Scientist: The target is an antibiotic biosynthesis monooxygenase from Gammaproteobacteria: MSYQLIVQFKVKDGKADQFVEIMQNAKSRIAEAPGCQGVEVLLSADNPNKVVLSEVWETTELHDQYAAKMRESGSMDQMATFLDGMPESEIFEIK

The starting nanobody, numbered sequentially along its chain, is: QVQLVETGGGLVQAGGSLRLSCATSGFIPHLYVEGWYRQAPGKERELVASINSYGFIYYADSVKGRFTISRDNAKNTISLEMNSLKPDDTAVYYCNIARYNNPGEGNWGQGTQVTVSS

Backbone model:
Amino acid sequence: MSYQLIVQFKVKDGKADQFVEIMQNAKSRIAEAPGCQGVEVLLSADNPNKVVLSEVWETTELHDQYAAKMRESGSMDQMATFLDGMPESEIFEIK
Amino acid sequence: QVQLVETGGGLVQAGGSLRLSCATSGFIPHLYVEGWYRQAPGKERELVASINSYGFIYYADSVKGRFTISRDNAKNTISLEMNSLKPDDTAVYYCNIARYNNPGEGNWGQGTQVTVSS
């Protein structure tokens, strides 16, 4: 059984293209994490400041291990400068 | 259920510093937002700072540069380091943990009073 993580970013006006580029550069690192089965970066067709990161994980435990590594790295601080607030996220069981 | 206990409040002179702590116990979801809120008399509770399970941090404009949120994963504790305190920071401070997309909902602690004298 696998899991889908959806992360929604509200990007500051005028920053979406740069943020998408940062996310595209991060895709290969995320995809190489143990348990990651796919990564997509999505830009809303109707809202130019909404970016979505979609990740597929083999288990929630492997996802949690990756989240802990990101927390320890502090790399979210730089990405936060592009955002209007906390990203929203949810992890779903794929049926 | 998650239980939350705030400590570290008190009386301090303007310009001073305090460090608040919030210990969490019980079930913690895979995706969460932890944060500090405050409520002054006659005002609504407001978000001060938050940190999510990936380490994204948010600060209210009124506290940027003065307050620092951090998390000690080994102790399941979040902290708020408050520097350059102003009388306007006087409030009851609450910690909160909520699922992913609802940082103002979920489990609350009992609160700790911070009073900043001029």

Colleague: Every structure and binding effect we discuss is computed rather than measured.

Scientist: The first trial changes the binder's tyrosine 32 to phenylalanine and tyrosine 58 to isoleucine. Before I order that, does it hurt binding?

Colleague: No, it's predicted to help, and this becomes the parent sequence. The starting design has no reliable binding mode. Now Ile58 in CDR2 rests against target Gly85 and Met86, while Phe32 in CDR1 grazes target Arg71. Either substitution could be responsible.

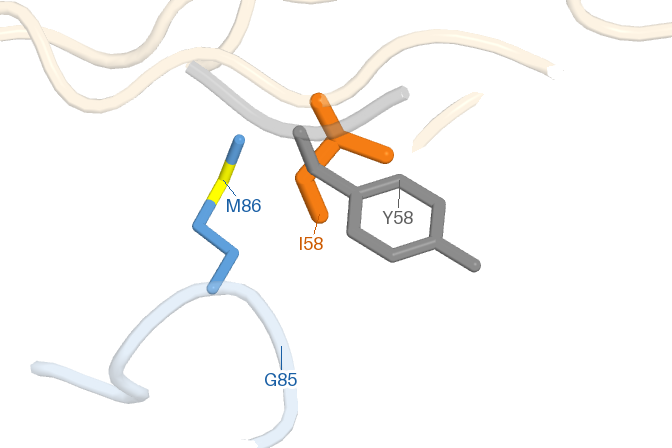
Tyrosine 58 to isoleucine, with the old side chain gray, the new one orange, and target Gly85 and Met86 blue. Here and below, any dashes link polar atoms that lie close in one sampled model; a bond that most other predictions lack is treated as absent in the text.

Scientist: Does histidine 30 to asparagine, with serine 53 to glutamate, reduce affinity?

Colleague: Yes, predicted affinity falls sharply, and no convincing complex remains. In the parent sequence, His30 lies against target Thr60 and hydrogen-bonds to target Asp64, while binder Ser53 makes a backbone hydrogen bond with target Arg71. Asparagine may not reach, or glutamate may crowd CDR2.

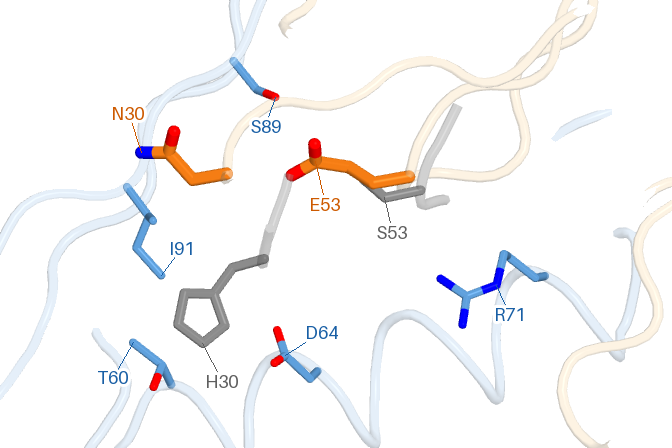
Histidine 30 to asparagine and serine 53 to glutamate, overlaid on the parent pose near target Thr60, Asp64 and Arg71.

Scientist: How would you classify binding with tyrosine 54 to phenylalanine and phenylalanine 56 to tyrosine?

Colleague: Greatly decreased in the prediction, with no dependable pose. In the parent's CDR2, Tyr54 hydrogen-bonds to target His63, and Phe56 sits among target Met76, Ala80, Leu83 and Met86. Removing one hydroxyl could cost a bond, while adding the other puts a polar group in greasy surroundings.

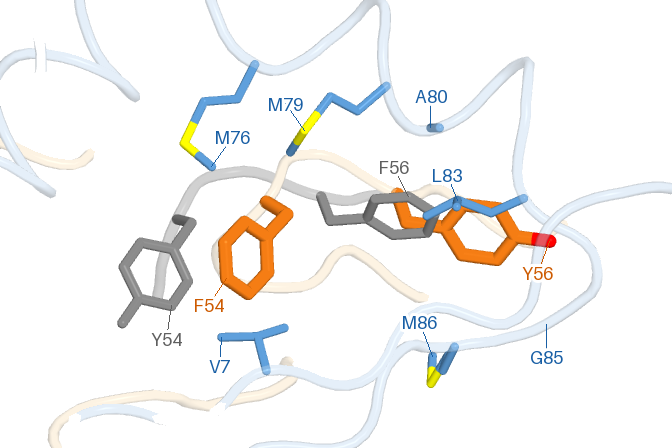
Tyrosine 54 to phenylalanine and phenylalanine 56 to tyrosine, near target Met76, Leu83 and Met86.

Scientist: Should phenylalanine 56 to proline, with asparagine 101 to threonine, enhance or reduce affinity?

Colleague: A large reduction is expected, and the binder's placement becomes uncertain. Asn101 in CDR3 only brushes target Glu88 and Ser89, so I suspect the proline, which removes the ring's hydrophobic contacts and constrains the backbone.

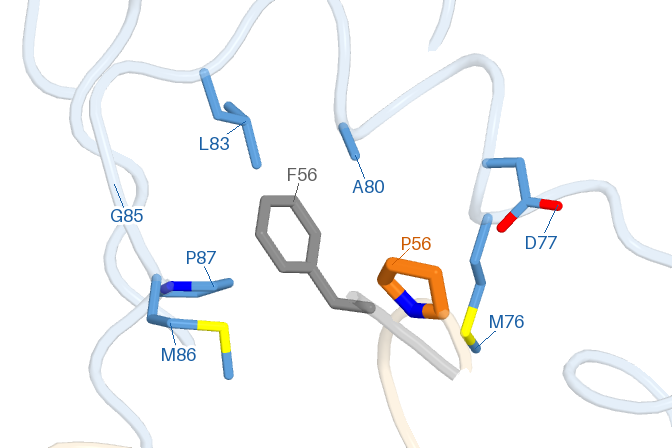
Phenylalanine 56 to proline, near target Met76, Ala80 and Leu83.

Scientist: Would asparagine 52 to phenylalanine, with tyrosine 54 to glycine, hurt binding?

Colleague: Yes, predicted binding suffers badly, leaving no clear pose. In the parent sequence, Asn52 leans on target Met86, and Tyr54 on target His63, Ala67 and Met76. Glycine strips away that ring and may loosen CDR2, though the two substitutions aren't separable here.

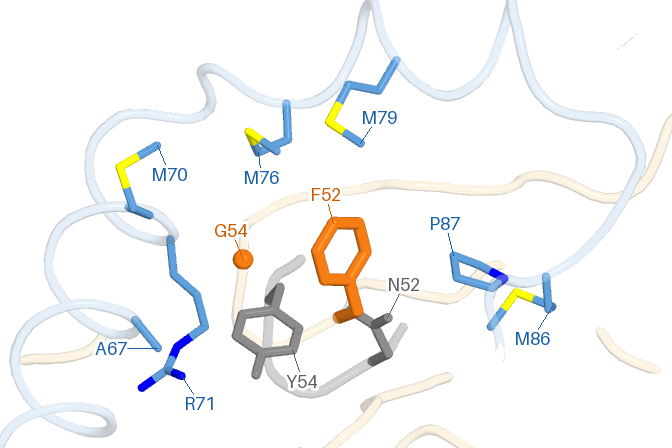
Asparagine 52 to phenylalanine and tyrosine 54 to glycine, near target Ala67, Met76 and Met86.

Scientist: Does asparagine 52 to phenylalanine, with arginine 99 to lysine, lower affinity?

Colleague: No, it raises predicted affinity greatly, and both substitutions are carried forward. Binder Phe52 still contacts target Met86, whose nonpolar side chain plausibly suits a ring. Neither residue at CDR3 position 99 touches the target consistently.

Elsewhere, target Arg71 gains a salt bridge with binder Glu34 and backbone hydrogen bonds with binder Phe32 and Ile51. Some contacts go, including binder Tyr54's bond to target His63. Since Phe52 is tolerated here, glycine looks the likelier cause of the previous loss.

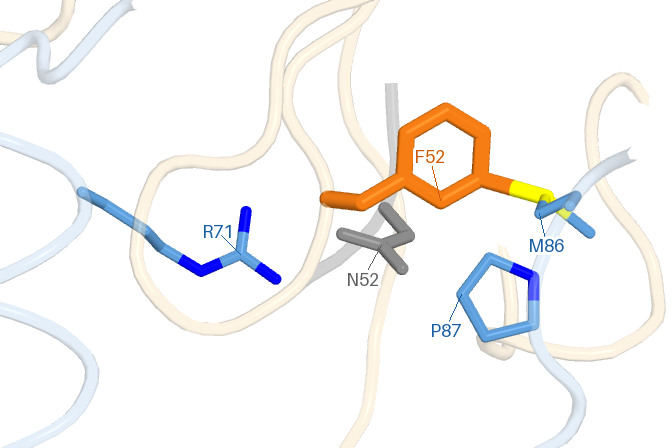
Asparagine 52 to phenylalanine, near target Arg71, Met86 and Pro87.

Scientist: With isoleucine 51 to glutamine and tyrosine 100 to valine, is binding increased, decreased or unchanged?

Colleague: Computed binding is much decreased, without a trustworthy pose. The parent's Ile51 presses against target Arg71. Its Tyr100, in CDR3, lies along target Pro87 to Ser89, hydrogen-bonding to the proline's backbone. Glutamine may unsettle CDR2, or valine may be too short.

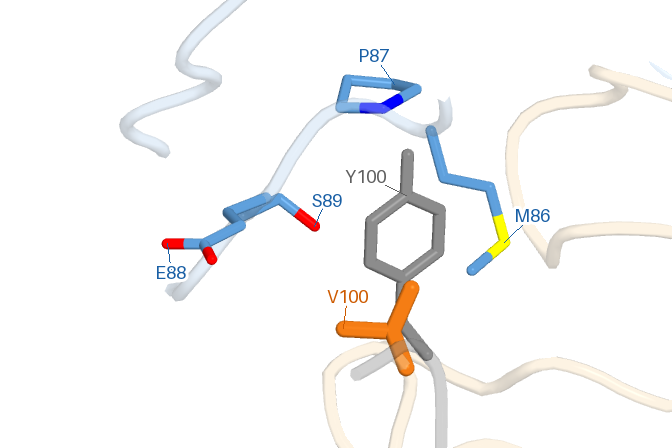
Tyrosine 100 to valine, near target Pro87, Glu88 and Ser89.

Scientist: Which way should affinity move with glycine 55 to glutamate and asparagine 101 to glycine?

Colleague: It's expected to drop steeply, with no settled complex. Binder Gly55 only skims target Met70, Arg71 and Ser75, and binder Asn101 is similarly peripheral, so the contacts don't explain this. Perhaps CDR2 needs glycine's backbone freedom.

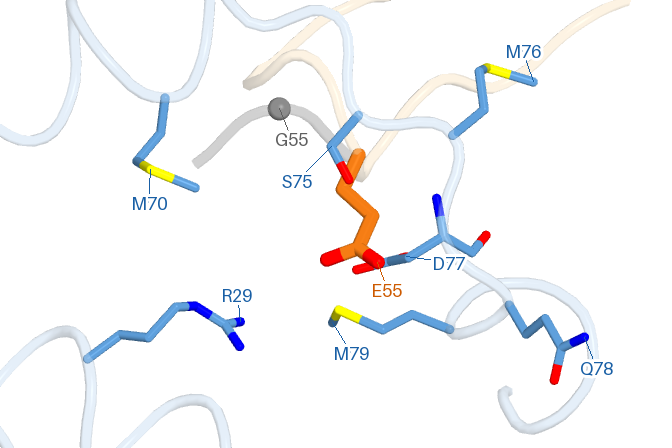
Glycine 55 to glutamate, overlaid on the parent pose near target Met70 and Ser75.

Scientist: Before I order leucine 31 to isoleucine with tyrosine 54 to serine, does it harm binding?

Colleague: Yes, severely in the prediction, and the pose becomes unreliable. In the parent sequence, Leu31 in CDR1 nestles against target Leu5 and Ser89 to Ile91. Binder Tyr54 hydrogen-bonds to target Glu55 and meets target Ile30, His63, Tyr66, Ala67 and Met70. Serine probably cannot span that space, and isoleucine's branching may fit poorly.

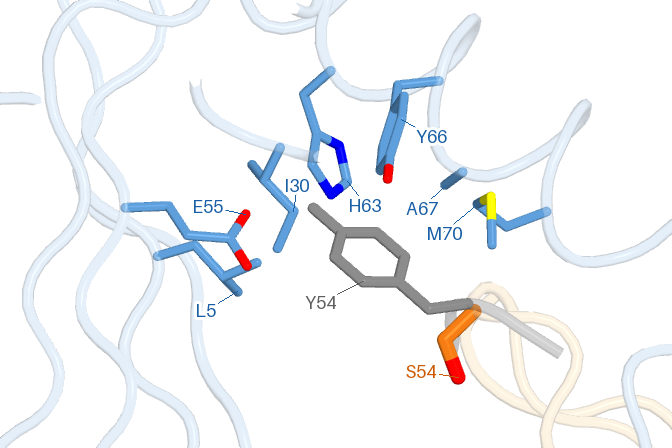
Tyrosine 54 to serine, overlaid on the parent pose near target Ile30, Glu55 and His63.

Scientist: Does leucine 31 to phenylalanine, with phenylalanine 52 to histidine, weaken affinity?

Colleague: Yes, modelled affinity is far weaker, and no firm placement emerges. A ring may be too bulky where binder Leu31 meets the target's strands, while histidine offers target Met86 a more polar partner.

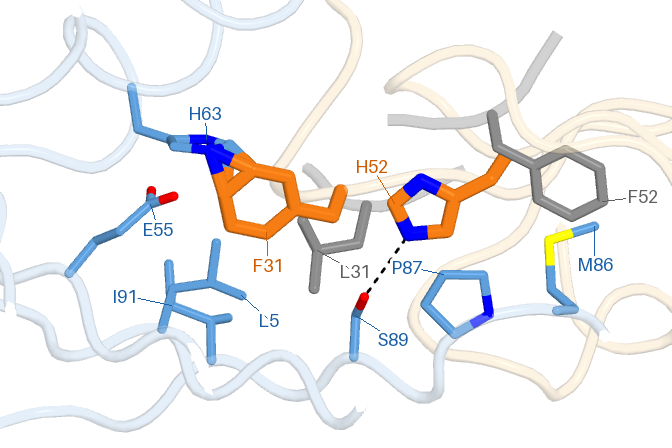
Leucine 31 to phenylalanine and phenylalanine 52 to histidine, near target Leu5, Met86 and Ile91.

Scientist: Classify the effect of leucine 31 to glycine with serine 53 to asparagine.

Colleague: Predicted binding is heavily decreased, with the pose unresolved. Binder Ser53 makes only glancing contact with target Arg71, so losing leucine's packing against target Leu5 and Ile91 seems the likelier cause.

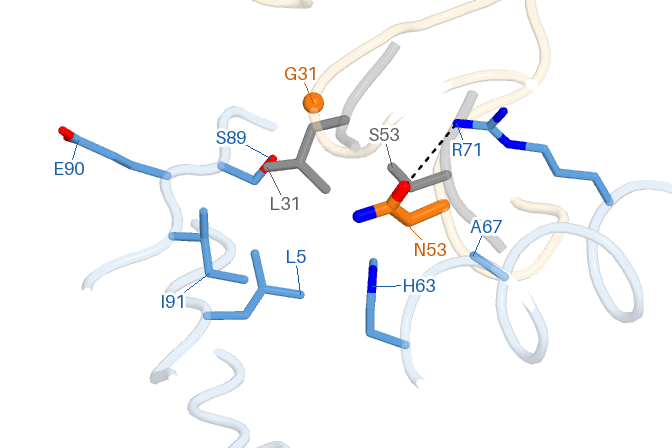
Leucine 31 to glycine and serine 53 to asparagine, near target Leu5, Arg71 and Ile91.

Scientist: Is serine 53 to valine, with tyrosine 100 to leucine, expected to enhance or reduce affinity?

Colleague: It's expected to enhance it greatly, giving a new parent sequence. Binder Val53 lightly touches target Val7, Phe9 and Pro87 as well as Arg71. Binder Leu100 gives up tyrosine's hydrogen bond and settles on target Met86.

Meanwhile, binder Phe52 gains target Ala80, and binder Tyr54 trades the target's His63, Tyr66 and Ala67 for its strand residues Val7 and Phe9. Better hydrophobic seating may explain the gain, but neither substitution earns the credit alone.

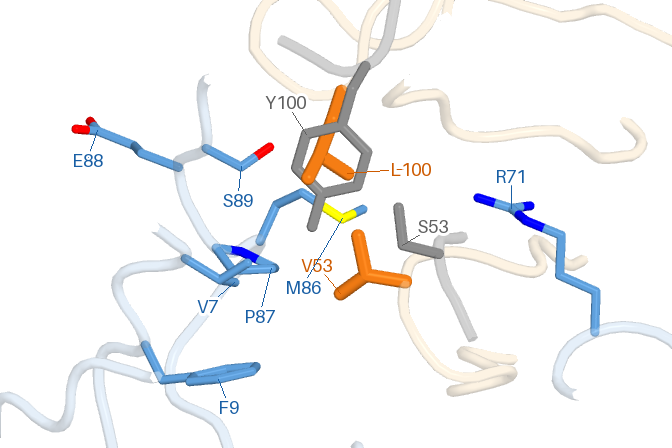
Serine 53 to valine and tyrosine 100 to leucine, near target Val7, Phe9 and Met86.

Scientist: Would I lose binding by ordering phenylalanine 32 to leucine with tyrosine 54 to glycine?

Colleague: Yes, the predicted loss is large, and no credible pose survives. In the parent sequence, Phe32 rests on target Arg71, while Tyr54 reaches target Val7, Phe9, Ile30, Leu53 and Glu55. Glycine would presumably leave that pocket empty.

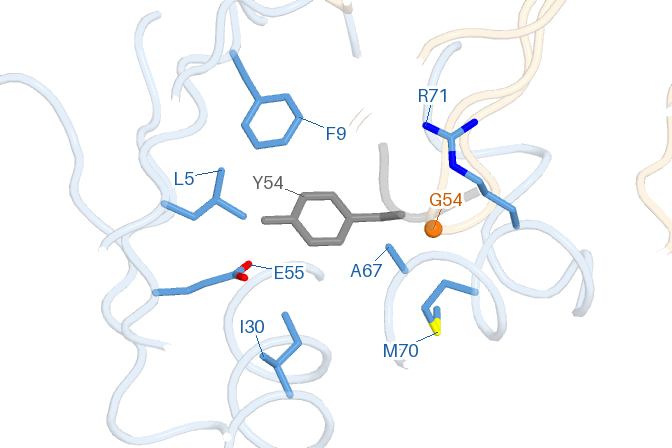
Tyrosine 54 to glycine, overlaid on the parent pose near target Phe9, Ile30 and Glu55.

Scientist: Does tyrosine 54 to glycine reduce affinity when paired with leucine 100 to tyrosine?

Colleague: Yes, computed affinity plunges, again without a definite pose. Binder Leu100 contacts target Met86, but tyrosine there is compatible with earlier complexes. Every pairing with Gly54 fares badly, which points to the missing ring.

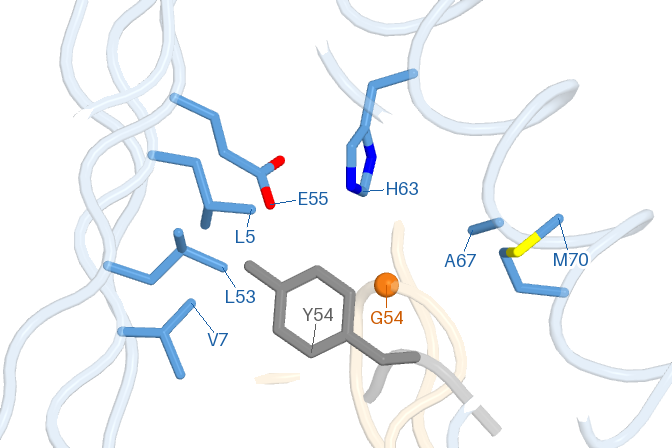
Tyrosine 54 to glycine, near target Val7, Leu53 and Glu55.

Scientist: Is binding up, down or unchanged with phenylalanine 56 to tyrosine and asparagine 101 to tyrosine?

Colleague: Far down in the prediction, and the complex is ill defined. The parent's Phe56 is surrounded by target Phe9, Phe19, Met76, Met79, Ala80 and Leu83, where burying a hydroxyl is probably costly. Binder Asn101's hydrogen bond to the backbone of target Ser89 may matter too.

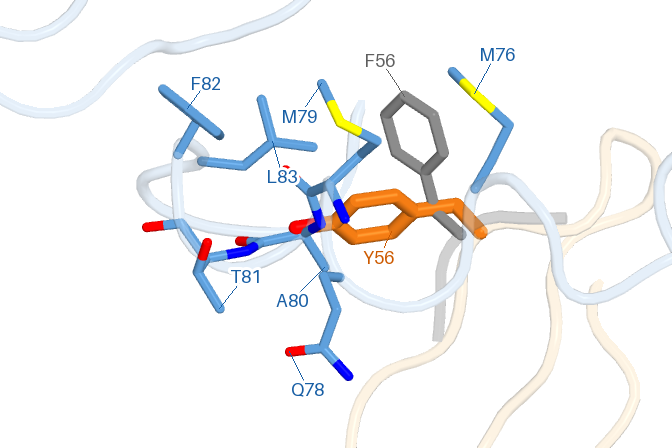
Phenylalanine 56 to tyrosine, overlaid on the parent pose near target Met76, Met79 and Leu83.

Scientist: What's expected from isoleucine 51 to lysine with isoleucine 58 to leucine?

Colleague: Much weaker predicted binding, with no assured placement. Binder Ile58 hardly meets target Ala80 and Met86, whereas binder Ile51 lies against target Arg71. Lysine could bring a repelling positive charge to that arginine.

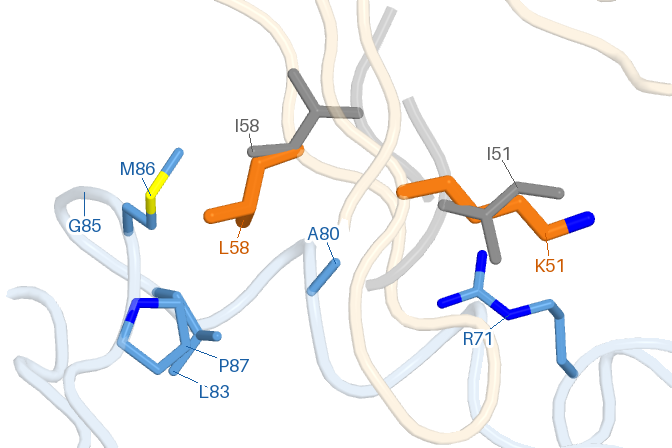
Isoleucine 51 to lysine and isoleucine 58 to leucine, near target Arg71, Ala80 and Met86.

Scientist: Before phenylalanine 52 to leucine and phenylalanine 56 to leucine go on the order sheet, do they hurt?

Colleague: Yes, predicted binding suffers, though less drastically, and a pose remains. Binder Leu52 keeps target Met86 and Pro87 but loses Ala80 and Leu83. Binder Leu56 retains only target Met79 and Ala80. Leucine is hydrophobic but apparently fills these spaces less well.

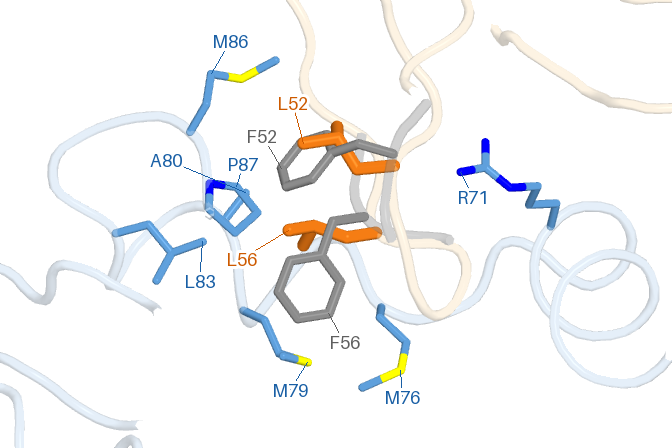
Phenylalanine 52 to leucine and phenylalanine 56 to leucine, near target Met79, Ala80 and Met86.

Scientist: Does tyrosine 54 to lysine, with asparagine 101 to histidine, reduce affinity?

Colleague: Yes, predicted affinity drops greatly, and the binder finds no reliable position. The parent's Tyr54 hydrogen-bonds to target Glu55 in an otherwise nonpolar pocket. Lysine might pair with that glutamate, but losing the ring and burying a charge probably cost more. Histidine could also forfeit binder Asn101's bond to target Ser89.

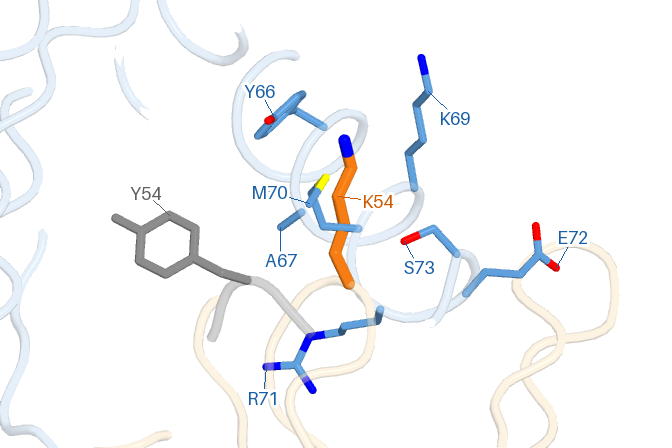
Tyrosine 54 to lysine, overlaid on the parent pose near target Tyr66, Ala67, Met70 and Arg71.

Scientist: How would you classify binding with leucine 31 to aspartate and phenylalanine 56 to isoleucine?

Colleague: Modelled binding is greatly decreased. Binder Asp31 loses leucine's packing and merely brushes target Ser89, and binder Ile56 keeps only target Phe9 and Met79. CDR1's contacts shift too, with His30 leaving target Thr60 and Asp64 for Leu5. A charge beside nonpolar residues and an underfilled pocket could both contribute.

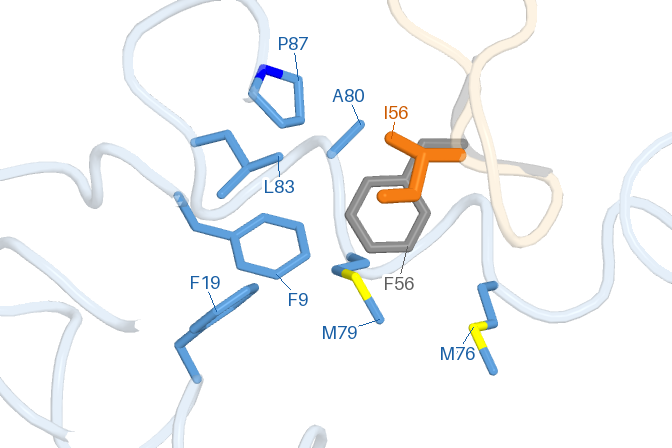
Phenylalanine 56 to isoleucine, near target Phe9, Phe19, Met79 and Leu83.

Scientist: Which design is best overall?

Colleague: The current parent sequence, which gains Phe32, Phe52, Val53, Ile58, Lys99 and Leu100. It has a well-defined modelled interface and is predicted to bind far better than the start: QVQLVETGGGLVQAGGSLRLSCATSGFIPHLFVEGWYRQAPGKERELVASIFVYGFIIYADSVKGRFTISRDNAKNTISLEMNSLKPDDTAVYYCNIAKLNNPGEGNWGQGTQVTVSS

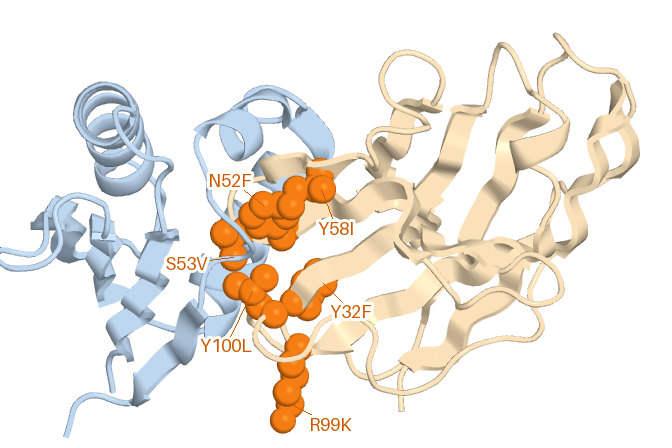
The final complex, with the target pale blue, the binder pale orange, and side chains that differ from the start as orange spheres.

Scientist: So what does this target want from a binder?

Colleague: The predictions favor an aromatic CDR2: Phe52 against target Met86 and its neighbors, Phe56 in the nonpolar pocket around target Phe9 and Met79, and Tyr54 combining hydrophobic packing with a hydrogen bond to target Glu55. They also favor Leu31 against the target's strands, and the pairing of Val53 with Leu100.

Polar contacts complete the interface. Target Arg71 meets binder Glu34 and the backbones of binder Phe32 and Ile51. Binder His30 bonds to target Asp64, binder Asn101 to target Ser89, and framework Asn73 to target Ala68 and Glu72.

Because substitutions come in pairs, individual preferences are inferences. Still, the predictions argue against shrinking the CDR2 rings, adding a hydroxyl at binder position 56, replacing Leu31, or putting charges at binder positions 51 and 53 to 55.